Side-chain swaps in a minibinder against a SpoIIAA-like protein

The target is a SpoIIAA-like protein from Pontibacter.

Target sequence: MPTGLPINLEKTFVNEFGKTYSKVTLHAAQRALVMEWYGYTTKHQIEVVAIWVESLIQQIPFENLLNDCSSLISVWDDSIDWFSQVWLLRMRRLGVSSFIHIAKPNSFGERIGRYLWLRKHPEMEFLFFSTKQEISAWLKLHDKEDNISVD

Starting binder sequence: QKYPSDEEAKKLLESELFKNFAKELKEGGPGEKARELLKNLAEKSGASKEVIFEAVGMYFNLHVDYDDEEFEDLEEFMRFVEEVLEEIEKEQ

In silico complex, binder last:
Amino acid sequence: MPTGLPINLEKTFVNEFGKTYSKVTLHAAQRALVMEWYGYTTKHQIEVVAIWVESLIQQIPFENLLNDCSSLISVWDDSIDWFSQVWLLRMRRLGVSSFIHIAKPNSFGERIGRYLWLRKHPEMEFLFFSTKQEISAWLKLHDKEDNISVD
Amino acid sequence: QKYPSDEEAKKLLESELFKNFAKELKEGGPGEKARELLKNLAEKSGASKEVIFEAVGMYFNLHVDYDDEEFEDLEEFMRFVEEVLEEIEKEQ
């Protein structure tokens, strides 16, 4: 394992039609992983991404999981229980303590976020953001070298 | 656990029935004709509202880039499709 170096990783997940349905970015300095979802996602696609992320945390730890559903048109009906009651619990046991859901008001993504919130683990912090810009702001605020902004 | 909606939706998406439906739906947009097309698809396919919704979503994934403007149009259209499918289910 490289000593003292933060590692940023990015992985793009492409469907059988060549369209990106998810992009995952590890921000090592912030100890945060951002999952971006695009368009319609199937149960299988959600599981592929989730399992890959689970394998990553076992190699490179992070505590903050950001779920960006701001570009999503899926309702995750077939996936939401597995995602919240199986996968997120495993991620908590692997060190995730904060879950941040990003979705526009009155969107499919917001519907997902409300469902997840109602089923959240009580020891996991759960936050809502409305915009992708809030992700960028959060990452800037949680940079380990600059937790206190001058100005 | 089995995921029948994914395989059922893909099978529907690739069918001649769905291809003709999708072509007419895209050309006409939302409205009373679109409601008629969705009702006809539901009746002839025998597919659940969940399978039809997924197939329509999969179909439009092929034609949508990820910029905000195009996504907003797709999101509004998919809300319309969802509403109509719920109306059809209630009529059964």

All structures and binding outcomes here are computed predictions, and none has been checked by experiment.

The first mutant makes the binder swaps L13A, G57R and Y66F. L13 has no steady target contact, G57 grazes target Y40, and Y66 rests against target Y38. This variant is predicted to bind worse, so the starting design remains the baseline. The mutant cannot be placed reliably on the target. Arginine may crowd a spot that suits glycine, but no swap is tested alone.

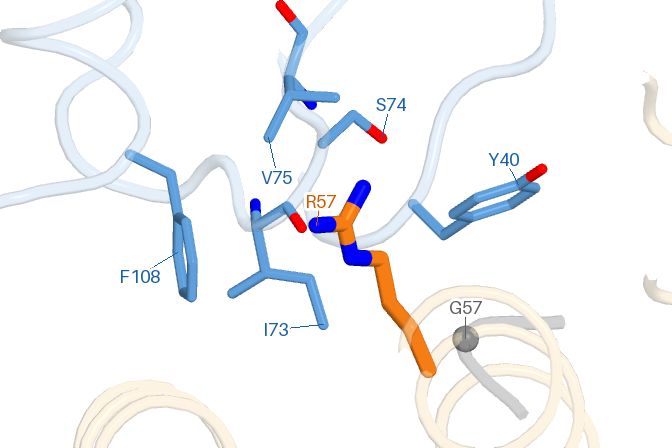
G57R near target Y40, I73 and F108, with the old residue gray, the new one orange and target residues blue. Throughout, dashed lines are the polar contacts of just the one model drawn; the text goes by what most predictions agree on, which may be fewer bonds.

Next come E75K, M78F and E82K in binder helix 5. E75 touches target I73, S107 and F108, hydrogen-bonding to the F108 backbone. M78 also meets F108, and E82 forms a salt bridge with target R111. Predicted binding is reduced, and the baseline stays. No dependable pose emerges, though lysine facing arginine could replace attraction with repulsion.

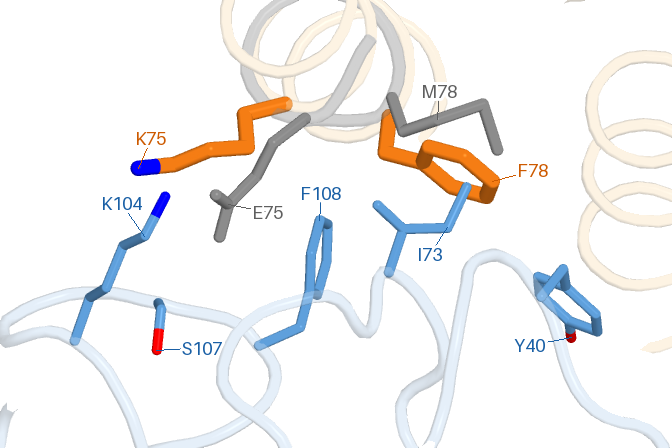
E75K and M78F, overlaid on the baseline pose near target I73, S107 and F108.

F71S removes a binder ring that lies against target S71, L72 and I73. Compared with the baseline, the computed outcome is positive for binding, and the swap is kept. The serine only brushes target K104, while binder F60, Y66 and M78 all gain contact with target I73. The bulky ring may have kept these neighbors from settling around the isoleucine.

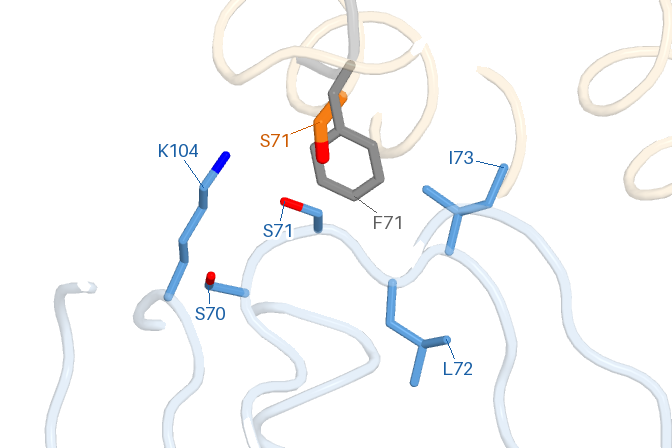
F71S beside target S71, L72, I73 and K104.

The binder is then changed by S71Q, E75A and E82Q. Its S71 brushes target K104, E75 contacts target S107 and F108, and E82 pairs with target R111. What follows is a large predicted impairment, and the swaps are dropped. The pose is uncertain, but losing the salt bridge could contribute.

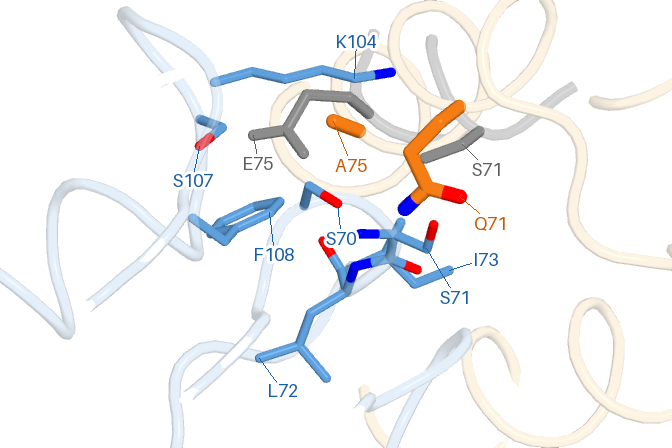
E75A and S71Q near target K104, S107 and F108.

E54D, Y66L and M78P come together. E54 leans on target Y40, Y66 on target Y38, G39 and I73, and M78 on target I73 and F108. This variant is expected to bind far worse and is discarded. It has no reliable pose to inspect, although proline, which lacks a backbone amide hydrogen, may disrupt helix 5.

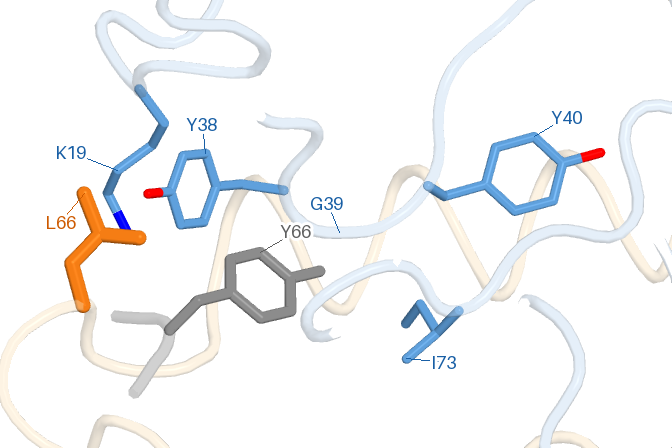
Y66L, overlaid on the baseline pose near target Y38, G39 and I73.

D67N neutralizes a binder loop residue with no lasting target contact. Predicted binding after the swap is about unchanged, and the baseline keeps D67. Asparagine finds no partner either, which probably explains the indifference.

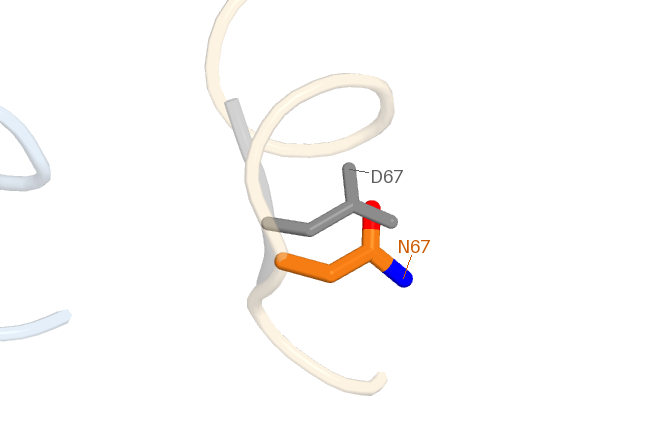
D67N, with no target residue close enough to draw.

E82D shortens the binder side chain that pairs with target R111. Against the baseline, the computed outcome is negative, so glutamate stays. The mutant's placement is unclear. Because aspartate keeps the charge, reach appears to matter here.

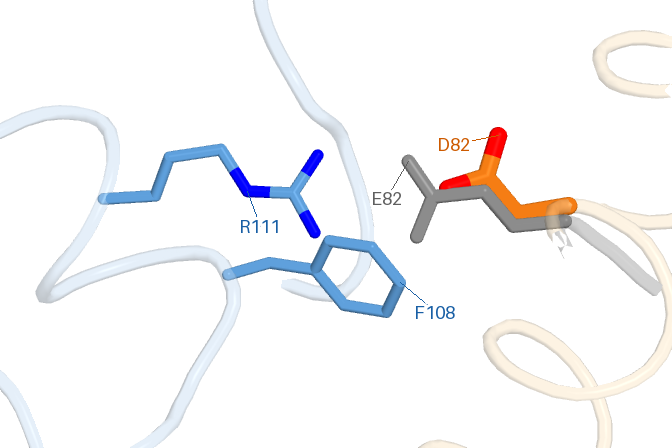
E82D near target F108 and R111.

The binder next takes M58Q and R79Q. M58 skims target F17, Y40 and T42. R79 hydrogen-bonds to the backbone of target N106 and touches target F108, but sits near the like charge of target R111. Predicted binding is enhanced, and both swaps join the baseline. The glutamines preserve the old contacts, and binder L62 gains a backbone hydrogen bond to target K19. Relief of charge repulsion is a plausible reason, though the two swaps cannot be separated.

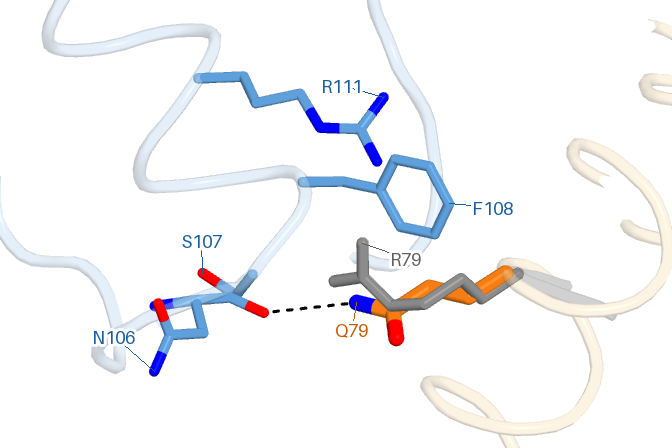
R79Q beside target N106, F108 and R111.

E82Y puts an aromatic ring in place of the acid paired with target R111. The variant is modelled to bind worse and is dropped. Tyrosine rests on target F108 and hydrogen-bonds to R111, while binder F60 loses target I73 and binder L62 loses its bond to target K19. A neutral hydrogen bond seems a poor substitute for the charge pair.

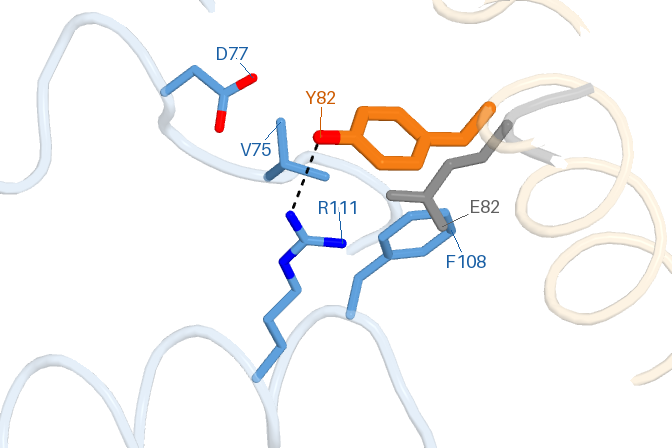
E82Y near target F108 and R111.

L62A trims a binder residue that touches target F17 and bonds through its backbone to target K19. Predicted binding improves, and alanine is carried forward. A62 still meets F17, now joined by binder N61. Both lose backbone bonds to K19, however, and binder Y3 leaves target K43. A smaller side chain may let helix 4 fit better, but these mixed changes do not clearly explain the gain.

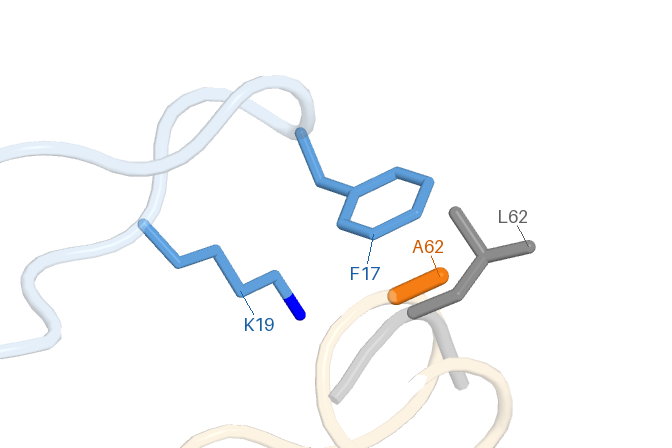
L62A beside target F17 and K19.

Another mutant combines F60I, Y66V and E75S. F60 contacts target I73, Y66 contacts target Y38, G39 and I73, and E75 contacts target S107 and F108. The computed outcome is negative for binding, and the baseline holds. I60 retains I73, V66 keeps only G39, and S75 loses the bond to the F108 backbone. Binder D68 gains target K104 and K132, while binder N61 loses target F17. Thinner packing around target I73 may outweigh the gains.

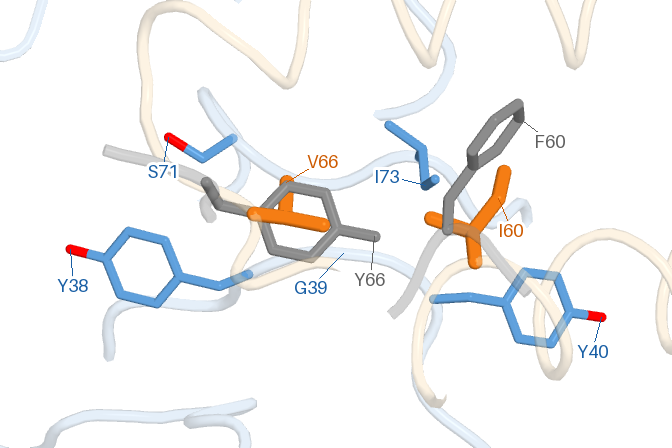
Y66V and F60I near target Y38, G39 and I73.

The binder is now changed by F60L, A62S and E75I, where the old residues touch target I73, F17 and the S107–F108 pair, respectively. Predicted binding is greatly impaired, and none is kept. L60 and S62 retain their partners, but I75 holds only S107, and binder N61 again loses target F17. New contacts, including a salt bridge from binder E72 to target K104, apparently fail to compensate. Both this mutant and the previous one replace F60, suggesting without proving that its ring matters.

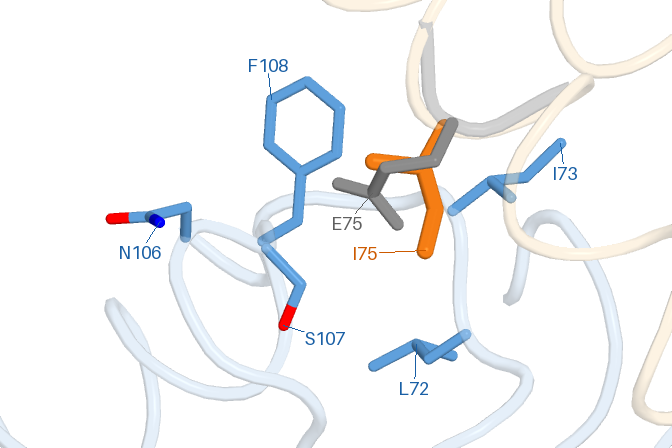
E75I near target I73, S107 and F108.

K10L, E50K and Y66V follow. K10 grazes target E16, E50 has no steady partner, and Y66 lies against target Y38, G39 and I73. This variant is predicted to bind better and becomes the baseline. L10 settles against E16, K50 forms a salt bridge with target D78, and V66 touches Y38. Binder Q1, K2 and Y3 gain contacts with target H44, E16 and K43, respectively. The new charge pair and better-seated N-terminus may both help. Y66V has now appeared in both a loss and a gain, so its own effect is unresolved.

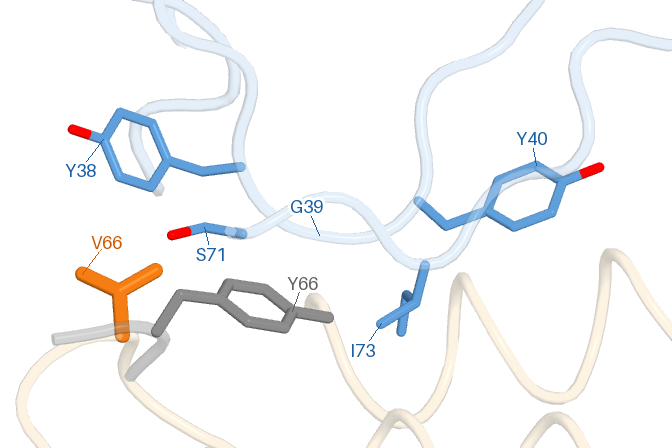
Y66V near target Y38, G39 and I73.

The next swaps are F21L, V64I and E75S. F21 makes no regular target contact, V64 skims target K19, and E75 touches target S107 and bonds to the backbone of target F108. Predicted binding improves, and all three are kept. L21 and I64 behave like their predecessors, and S75 makes only glancing contact. Binder V66 shifts from target Y38 to G39, while binder D68 gains a salt bridge and backbone hydrogen bond with target K104. That pairing also arose in the earlier E75S mutant, so serine may allow it, though the gain belongs to the whole set.

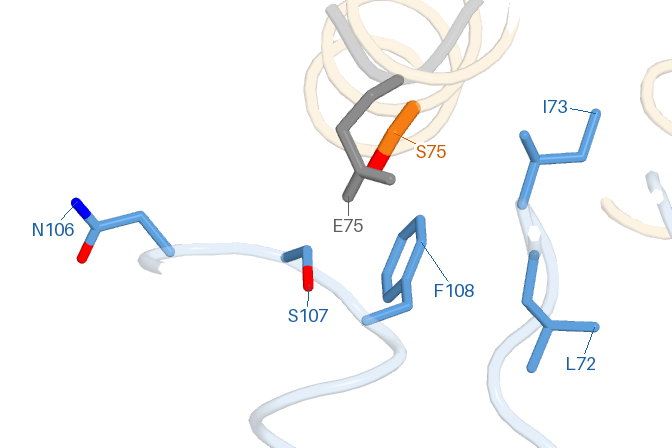
E75S near target I73, S107 and F108.

L10N and E72D alter a binder leucine resting on target E16 and F17 and a glutamate that just reaches target K104. Against the baseline, the computed outcome is strongly negative, and both are rejected. D72 forms a salt bridge with K104, but N10 only grazes E16, and binder Y3 loses its packing against target K43 and H44 and its hydrogen bond to target E47. Losing leucine's nonpolar contact may loosen the binder's N-terminal end.

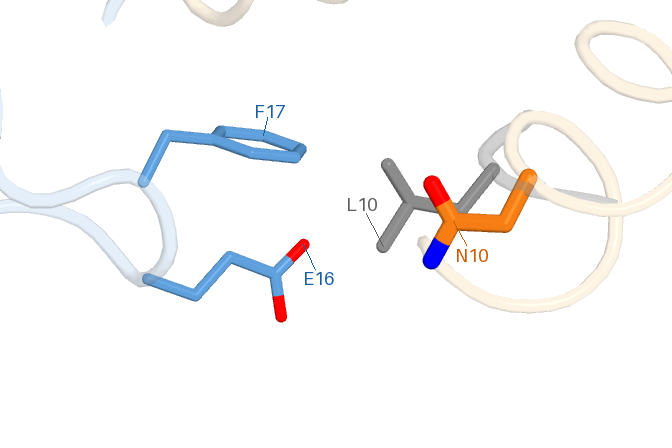
L10N beside target E16 and F17.

The binder is changed by E82T, replacing a glutamate that lies against target F108 and pairs with target R111. A large predicted impairment follows, and E82 stays. Threonine scarcely reaches F108, the salt bridge disappears, and binder Y3 loses its packing against target E47. The short, neutral side chain probably lacks both the reach and the charge for this site.

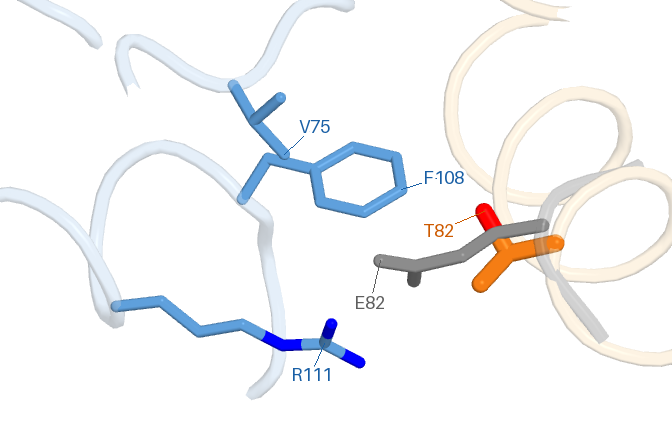
E82T near target V75, F108 and R111.

The best design carries K10L, F21L, E50K, M58Q, L62A, V64I, Y66V, F71S, E75S and R79Q. It is predicted to bind far better than the start, with a confidently modelled interface.

Final binder sequence: QKYPSDEEALKLLESELFKNLAKELKEGGPGEKARELLKNLAEKSGASKKVIFEAVGQYFNAHIDVDDEESEDLSEFMQFVEEVLEEIEKEQ

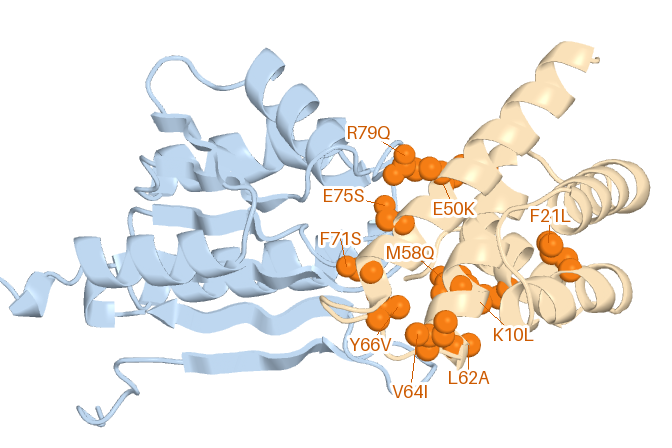
The final complex, with the target pale blue, the binder pale orange and side chains that differ from the start as orange spheres.

The predictions most clearly favor glutamate at binder position 82, opposite target R111, since aspartate, tyrosine and threonine each do worse as single swaps. The favored interface also covers target Y40, I73 and F108 with nonpolar binder residues F53, F60, L74 and M78, though none is tested alone. Small side chains are preferred at two binder sites: alanine at 62, against target F17, and serine at 71, near target K104.

With less certainty, because they arrive in groups, the predictions favor leucine at binder position 10 against target E16 and F17, lysine at 50 opposite target D78, neutral glutamine at 79 near target R111, and serine at 75, accompanied by binder D68 pairing with target K104. They argue against shortening or neutralizing binder E82 and, more tentatively, against positive charge near target R111, a bulky residue at binder position 57, proline in helix 5, asparagine at position 10, and loss of the binder's F60 ring.